Minibinder variants against the ACT domain-containing protein B4064_1433

The binder covered a surface made up of a helix, the exposed edge of a β-sheet and the adjoining loops on its target, the UPF0735 ACT domain-containing protein B4064_1433 from Bacillales. All structures and outcomes here were computed, and nothing was measured in a lab.

Target sequence: MHGSEQFYLIQGDVLPISIRKTLEVKRLLDAGNVKTIHDAVEQVGISRSVYYKFKDKIFPFNAATFQKVITISLLLEHRPGILSKVLQFVADKEGNVITINQSIPLQGIANVVLSMDTANMRLTTTEFLEELLQVDGVNRAVVVGQS

Starting binder sequence: SPPEMEVRMDDTPPVRAALREFDFDGHLAGLLKAIKGVKRVRIDIRRRGDYVDVNVELQDDRGFWHTIHLTLPVPPPQ

Predicted starting complex, target first:
Amino acid sequence: MHGSEQFYLIQGDVLPISIRKTLEVKRLLDAGNVKTIHDAVEQVGISRSVYYKFKDKIFPFNAATFQKVITISLLLEHRPGILSKVLQFVADKEGNVITINQSIPLQGIANVVLSMDTANMRLTTTEFLEELLQVDGVNRAVVVGQS
Amino acid sequence: SPPEMEVRMDDTPPVRAALREFDFDGHLAGLLKAIKGVKRVRIDIRRRGDYVDVNVELQDDRGFWHTIHLTLPVPPPQ
């Protein structure tokens, strides 16, 4: 009874060349670089039949549009302005805070668990953490969860 | 327009001192930048002996509630 097909995420380097070229045709048409499908498939070097075979079955995936929530464990210096700087950094990178939990500070260090939506972020998670560690008062930042 | 604000707190000098030392107002401003589309904020601040529980709930324009919980030490008397 299942007539609909599942979608999967696949790295482009394992795709057959005809599929990669179909994605290139779609990109040219979306960018407005060519006006007709005829010109687009001719420029890329596939037939119309190959294009139509795949066009509705394959799509470019931008990691920045993938809905992803990450959970980060932070060790922050417990002093005025530190969490505010972290929040400003999150805002500057277009992250969207979902939850924050700060435990009572011990010896001037607070453990903070931050969950955030990364759908609109331009940075990868790795780049985000590397830059977050440069924010004043951030002593540790590690991803502890991802969904 | 600015979000609707509801605040309930143990309004005593030790609680106010904990919030000032933490710069809670600055952190609240940062939350409003780091959460998109906030239309309503509920703040509940309670003293629990030697610490203060701060709970901030922020509702966005989709109706979803974002939740922040902070445990702050009560600073020593002056």
């Amino acid at each position: 009874m299942h007539g609909s097909e599942q979608f999967y995420l696949i790295q482009g380097d394992v795709l057959p060349i005809s599929i990669r070229k179909t994605l290139e045709v779609k990109r040219l048409l979306d960018a407005g670089n060519v006006k007709t499908i005829h010109d687009a498939v001719e420029q890329v070097g596939i037939s119309r039949s190959v294009y139509y075979k795949f066009k509705d079955k394959i799509f470019p995936f931008n990691a920045a549009t993938f809905q992803k929530v990450i959970t980060i464990s932070l060790l922050l210096e417990h002093r005025p302005g530190i969490l505010s700087k972290v929040l400003q950094f999150v805002a500057d990178k277009e992250g969207n805070v979902i939850t924050i939990n700060q435990s009572i500070p011990l010896q001037g260090i607070a453990n903070v668990v931050l969950s955030m939506d990364t759908a609109n972020m331009r940075l990868t998670t790795t780049e985000f953490l590397e830059e977050l560690l440069q924010v004043d008062g951030v002593n540790r930042a590690v991803v502890v969860g991802q969904s | 327009s600015p979000p609707e604000m509801e605040v309930r707190m143990d309004d005593t000098p030790p609680v106010r001192a904990a919030l000032r030392e933490f710069d809670f107002d600055g952190h609240l401003a940062g939350l409003l930048k780091a959460i998109k589309g906030v239309k309503r904020v509920r703040i509940d601040i309670r003293r629990r002996g030697d610490y203060v529980d701060v709970n901030v709930e922020l509702q966005d324009d989709r109706g979803f509630w974002h939740t922040i919980h902070l445990t702050l030490p009560v600073p020593p008397p002056q």

In the 78-residue starting binder, strand 4 paired with the target's edge strand, from Ile98 to Gln102, through backbone hydrogen bonds. The binder's helix 2 lay along Leu83, Ser84, Leu87 and Gln88 of the target helix and reached target Val97. Each trial was made on the running best and compared with it, beginning with this design.

Trial 1. E21M+G30I+H69I scored far below the starting design and was dropped. Binder Glu21 and Gly30 had only grazed target Pro80 and Leu87, while His69 had paired its backbone with target Ile100 and Gln102. The variant could not be placed reliably on the target. A branched side chain in place of Gly30 may have crowded the target helix, but that mutation was not tested alone.

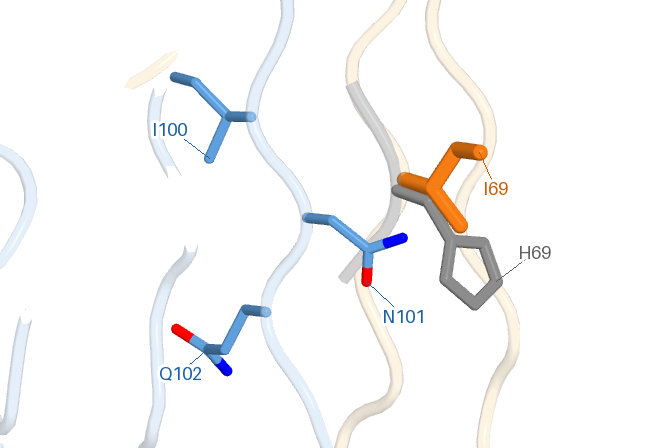
H69I beside target Ile100, Asn101 and Gln102, with the old side chain in gray, the new one in orange and target residues in blue. Here and below, any dashes link polar atoms that lie close in one sampled model; a bond that most other predictions lack is treated as absent in the text.

Trial 2. E21W+K33L+A34L+K36A was predicted to impair binding severely. Around the end of helix 2, binder Lys33 had hydrogen-bonded to target Gln88, Ala34 had nestled against target Leu87 and Val97, and Lys36 had rested on target Asn96. No dependable complex emerged. Leucine cannot make lysine's side-chain hydrogen bond and needs more room than alanine, so either change could have contributed.

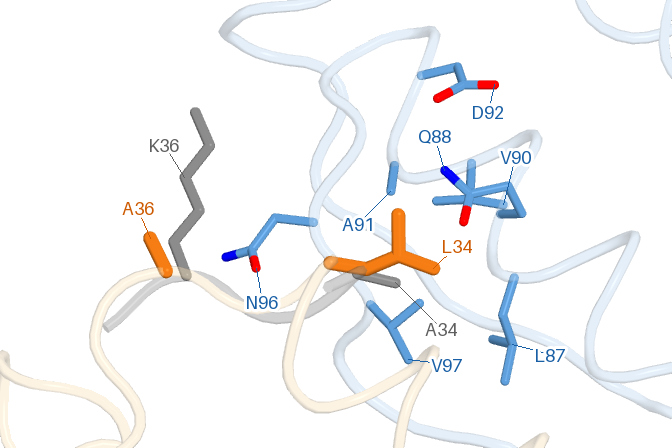
A34L and K36A near target Leu87, Gln88, Ala91, Asn96 and Val97.

Trial 3. F22D+Y51F+P73L outperformed the starting design in silico and became the running best. Binder Asp22 only brushed target His78, where phenylalanine had packed, and Phe51 kept tyrosine's contact with target Ile104. Leu73 gave up proline's contacts with target His78 and Pro105. Elsewhere, binder His27 gained a hydrogen bond to target Ser84. With packing lost at the mutated sites, the contacts did not readily explain the gain.

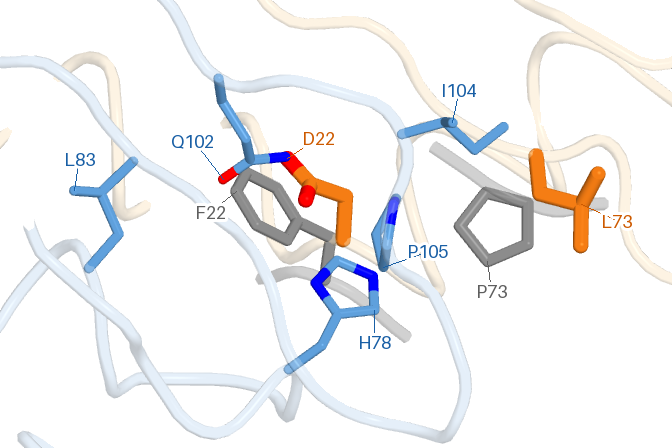
F22D and P73L with target His78, Leu83, Gln102, Ile104 and Pro105.

Trial 4. H27I+L31V+R62D+H66N was expected to be a much weaker binder than the running best. Binder Ile27 still touched target Leu83 but lost histidine's hydrogen bonding to Ser84, and the shorter Val31 scarcely reached target Leu87. Asn66 stayed on target Ile98 without bonding to the Val97 backbone, and Asp62 lost a faint contact with target Asn96. A new hydrogen bond from binder Asp22 to target His78 evidently did not compensate.

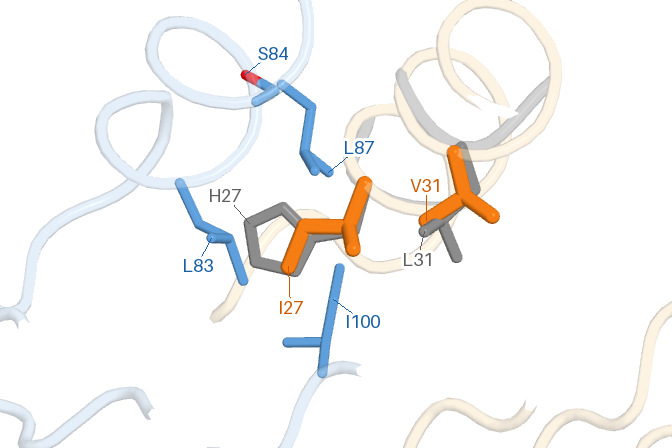
H27I and L31V facing target Leu83, Ser84, Leu87 and Ile100.

Trial 5. K36Y+H66M+L73F underperformed badly in silico. Binder Lys36 had bonded through its backbone to target Asn96, His66 had bonded to the backbone of target Val97, and Leu73 had lacked a stable partner. Methionine cannot supply histidine's hydrogen bond, which offered one possible reason, but the variant's placement was too uncertain to read new contacts.

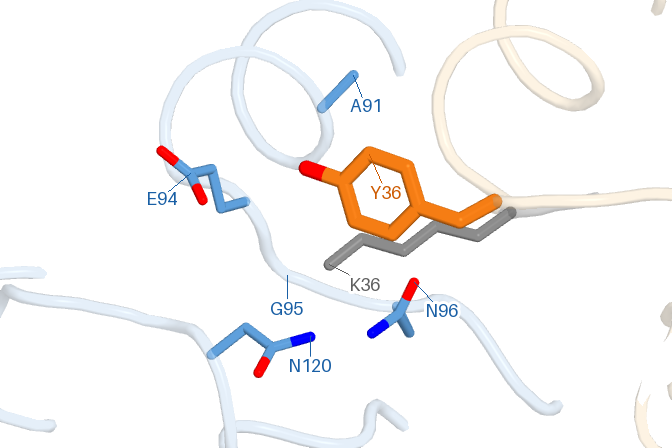
K36Y near target Ala91, Gly95, Asn96 and Asn120.

Trial 6. K36P+F51Y+T67P+L73P scored far below the running best, and no credible complex was predicted. Binder Tyr51 and Pro73 were returns to the starting residues. The other prolines replaced residues that had bonded through their backbones, Lys36 to target Asn96 and Thr67 to target Ile98 and Ile100. Proline restricts the backbone and has no amide hydrogen, which made these the likelier causes.

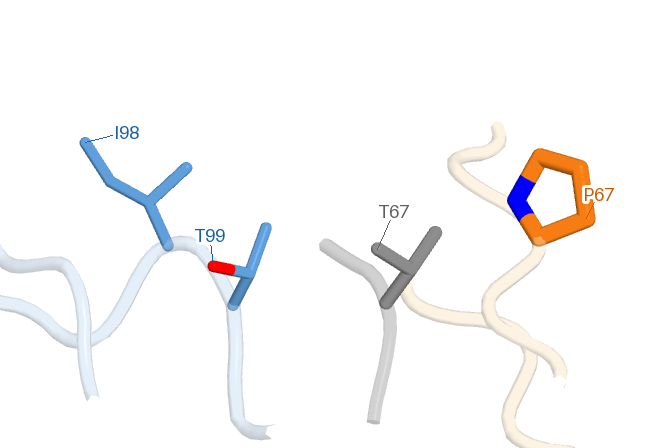
T67P beside target Ile98 and Thr99.

Trial 7. A34V+I35A+F64D+L73F was predicted to impair binding greatly. Binder Val34 touched target Leu87 and Gln88 but lost alanine's packing and backbone bond with Val97. Ala35 and Asp64 no longer covered target Val97 and Ile98, and hydrogen bonds to target Ser84, Gln88 and Asn96 also disappeared. Although binder Phe73 reached target Ile104 and Asp22 bonded to target His78, the end of helix 2 seemed to have come loose.

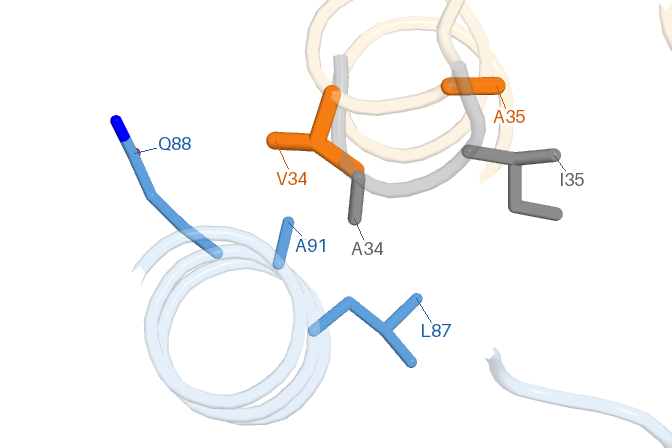
A34V and I35A with target Leu87, Gln88 and Ala91.

Trial 8. With H27Y+H66R+T67P, the design was expected to be a far weaker binder. Each replaced binder residue had been hydrogen-bonded to the target: His27 to Ser84, His66 to Val97, and Thr67 to Ile98 and Ile100. The variant found no clear position, perhaps because the helix and strand contacts were disturbed together.

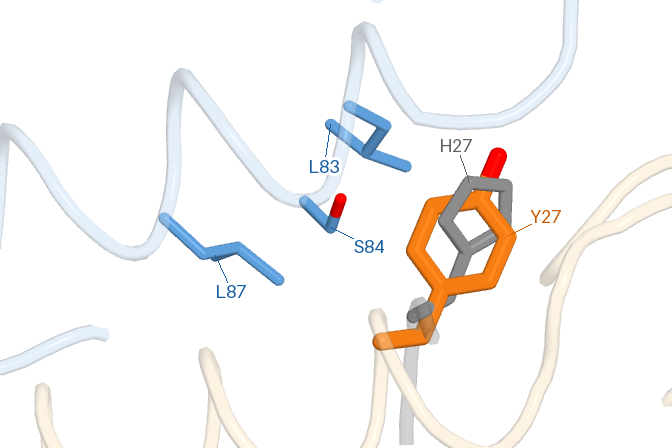
H27Y facing target Leu83, Ser84 and Leu87.

Trial 9. T67P alone underperformed the running best by a wide margin in silico. The backbone pairing of binder Thr67 with target Ile98 and Ile100 gave way to a model with no trustworthy interface. Proline cannot donate a backbone hydrogen bond, and in this sequence background that probably cost more than the remaining contacts could make up.

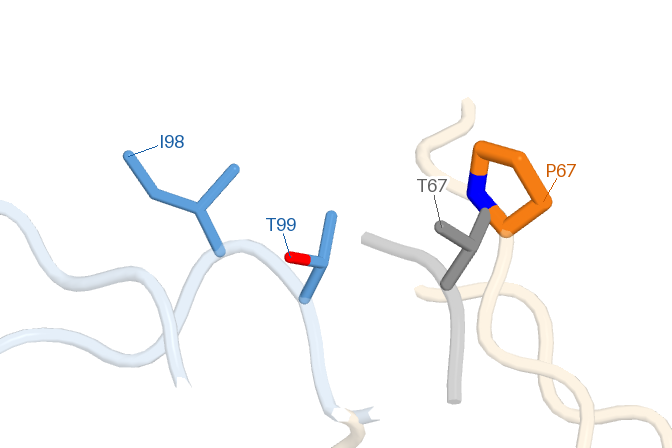
T67P next to target Ile98 and Thr99.

Trial 10. H27F+H66R+T67P+H69N scored far below the running best. Binder Phe27 spread over target Leu83, Leu87 and Ile100 but lacked histidine's side-chain bond to Ser84. Pro67 leaned on target Thr99 and stayed paired with Ile100, though not with Ile98. Arg66 and Asn69 added hydrogen bonds to target Asn96 and Asn101. Elsewhere, binder Lys33, Lys36 and Phe64 lost interactions with target Gln88, Asn96 and Ile98, and the losses apparently outweighed the additions.

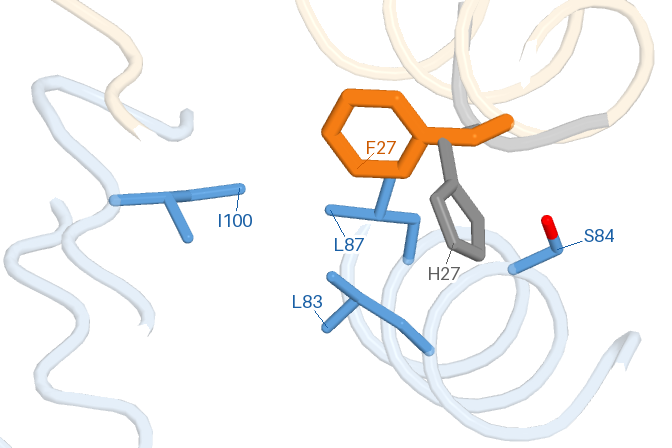
H27F among target Leu83, Ser84, Leu87 and Ile100.

Trial 11. The single mutation D23N was predicted to impair binding sharply. In the binder loop before helix 2, Asn23 sat against target Pro80 just as aspartate had, so the contacts did not explain the result. One possibility was that the negative charge suited the nearby start of the target helix, where backbone amides often favor an acidic partner.

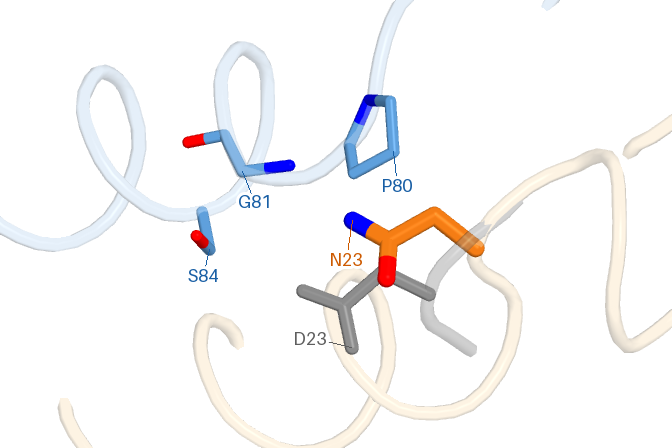
D23N beside target Pro80, Gly81 and Ser84.

Trial 12. I68W was expected to make a much weaker binder. Tryptophan kept isoleucine's contact with target Ile100, but binder Thr71 lost its backbone pairing with target Gln102, and His27 lost a hydrogen bond to target Ser84. The large ring probably acted as a wedge, shifting both strand 4 and helix 2 relative to the target.

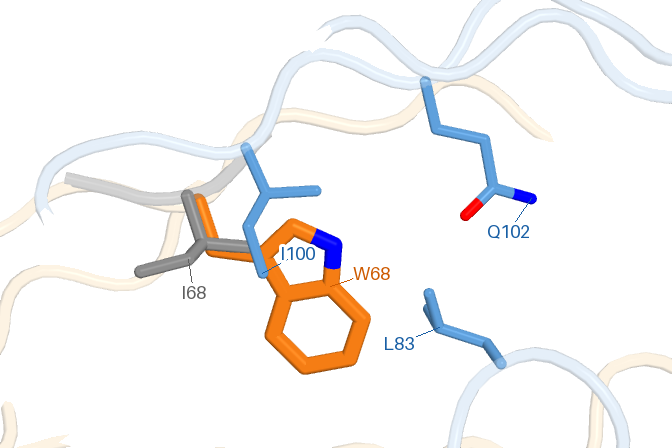
I68W with target Leu83, Ile100 and Gln102.

Trial 13. L31V+F64Y+I68A heavily underperformed in silico. Binder Leu31, Phe64 and Ile68 had covered the hydrophobic target residues Leu87, Ile98 and Ile100, respectively, and the variant had no well-defined binding mode. Shortening Leu31 and Ile68 together may have hollowed out the interface, although the added hydroxyl at position 64 could not be ruled out.

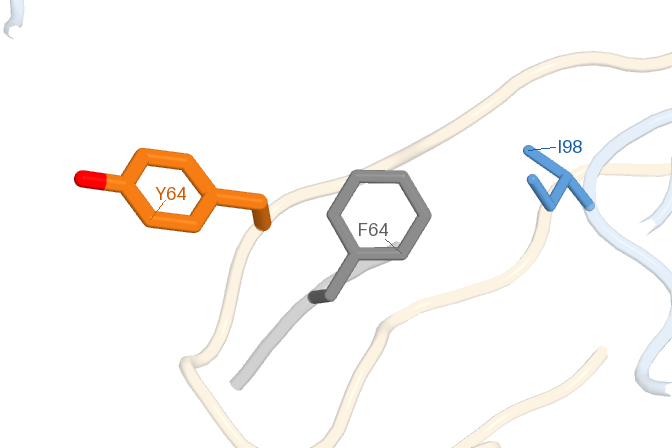
F64Y beside target Ile98.

Trial 14. H27I+L31W+H69K scored far below the running best. Binder Ile27 again lost the hydrogen bonding to target Ser84, while Lys69 preserved the strand pairing. Trp31 reached target Val97 as well as Leu87, but binder Ala34 lost its backbone bond to that valine, Ile35 lost its packing there, and Lys33 let go of target Gln88. The bulkier residue may have lifted the end of helix 2.

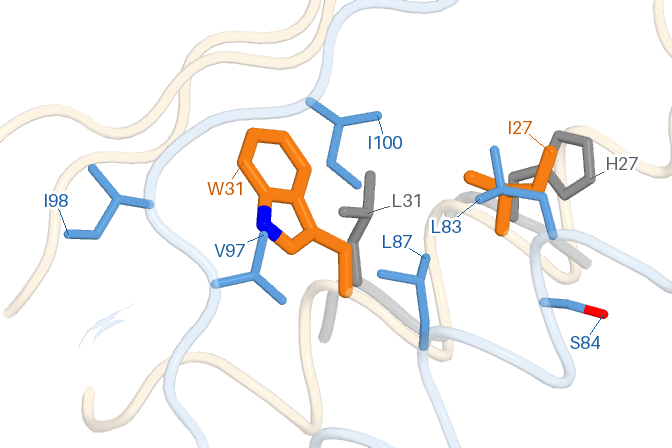
H27I and L31W facing target Leu83, Ser84, Leu87 and Val97.

Trial 15. L73P was predicted to improve binding and was carried into the running best. Binder Leu73 had made no lasting contact, whereas the restored proline settled against target Ile104 and Pro105. Its compact, rigid ring seemed to suit the place where strand 4 met this target loop. This also suggested that trial 3 had gained despite P73L.

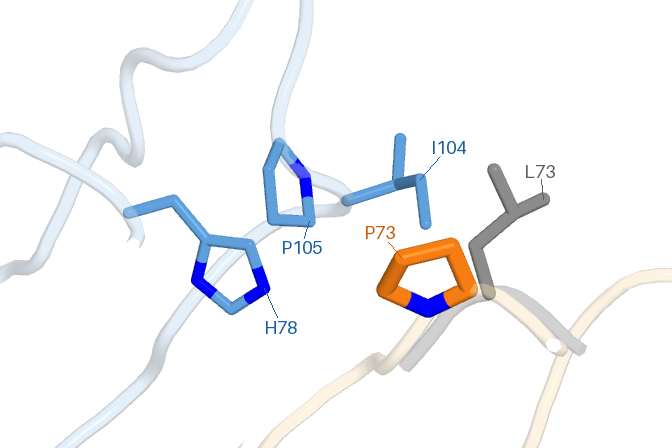
L73P near target His78, Ile104 and Pro105.

Trial 16. D22F+F51M+T67P+L70N scored above the running best and replaced it. Binder Phe22 packed against target His78 and Leu83, where aspartate had made little contact, and Met51 stayed on target Ile104. Asn70 kept leucine's contact with target Gln102 and added a hydrogen bond to it. Pro67 exchanged pairing with target Ile98 for packing on Thr99, while binder His66 picked up a bond to that Ile98 backbone. Binder Gly26 and His27 lost backbone bonds to target Ser84. The new contacts may have offset the proline's cost seen in trial 9, but no single mutation could be credited.

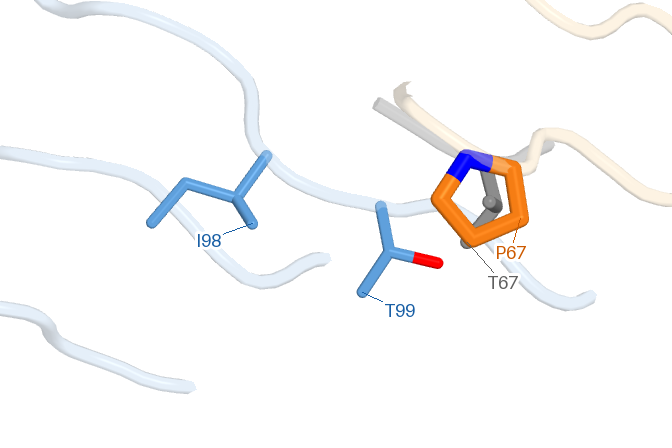
T67P alongside target Ile98 and Thr99.

Trial 17. A34L was expected to give a far weaker binder than the running best. Binder Ala34 had fitted against target Leu87 and Val97, close enough to bond backbone to backbone with the valine. With leucine, no convincing complex was predicted. The site probably had room for little more than a methyl group, consistent with the leucine and valine variants in trials 2 and 7.

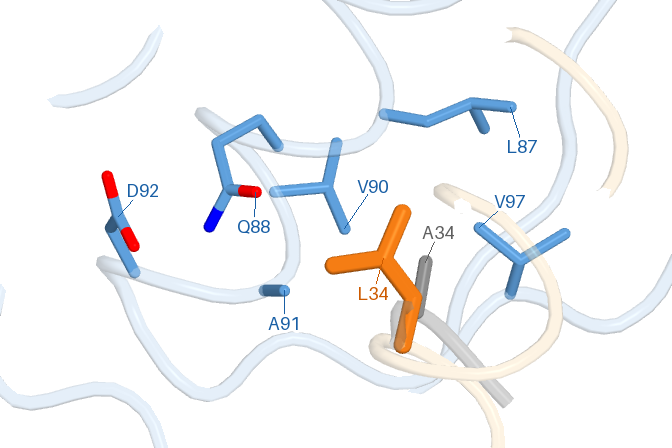
A34L among target Leu87, Gln88, Val90, Ala91 and Val97.

Trial 18. L31K was predicted to impair binding severely. Binder Leu31 had lain against target Leu87, and the lysine variant could not be positioned with confidence. Burying a charge on this hydrophobic patch was the likely penalty. Valine and tryptophan had also appeared here only in low-scoring combinations, so size may have mattered as well.

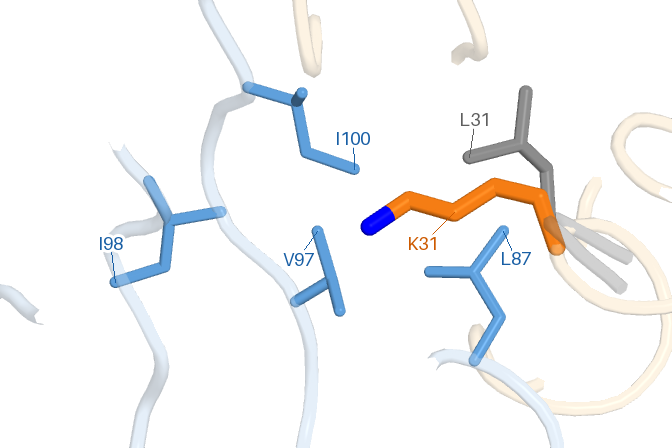
L31K facing target Leu87, Val97, Ile98 and Ile100.

Trial 19. D23Y+G26Y+P67S greatly underperformed the running best in silico, leaving no reliable interface to inspect. Binder Asp23 had rested on target Pro80, Gly26 had skimmed target Ser84, and Pro67 had met target Thr99 and Ile100. Losing the charge at position 23, as in trial 11, or forcing a ring into glycine's space could have been responsible, and the effect of Ser67 could not be separated.

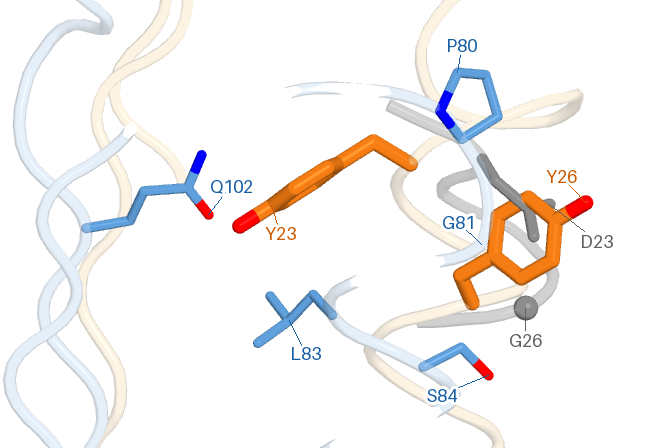
G26Y and D23Y near target Pro80, Gly81, Leu83 and Ser84.

The best design overall came from trial 16. It scored far above the starting design, and its interface was predicted with confidence. Because binder positions 22 and 73 had returned to their starting residues, its net change was Y51M+T67P+L70N.

Final binder sequence: SPPEMEVRMDDTPPVRAALREFDFDGHLAGLLKAIKGVKRVRIDIRRRGDMVDVNVELQDDRGFWHPIHNTLPVPPPQ

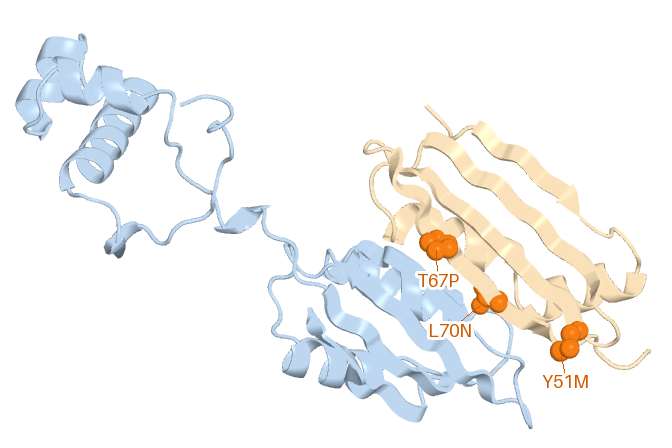
The final complex, with the target in pale blue, the binder in pale orange and side chains that differ from the start as orange spheres.

The predictions favored a binder that extended the target's sheet and laid a closely fitted helix beside it. Along the strand, the backbones of binder residues 67, 69 and 71 paired with target Ile100 and Gln102. The preferred side chains were an aromatic at 64 over target Ile98, histidine at 66 bonding to the target backbone, and a medium-sized hydrophobic residue at 68 against target Ile100. Proline at 73 suited the target loop around Pro105. Binder Phe22, Met51, Pro67 and Asn70 were favored as a set, and proline at 67 was costly without the surrounding changes.

On the helix side, the predictions favored aspartate at binder position 23 beside target Pro80, leucine at 31 on target Leu87, and a small alanine at 34 against target Val97. Binder His27 and Lys33, polar partners for the target helix, were supported only by combined mutations. The changes to avoid were removing the charge at 23, introducing one at 31, and adding bulk at 34 or 68. Extra side-chain contacts were no guarantee of better predicted binding, particularly when they came at the expense of the hydrogen bonds at the end of helix 2.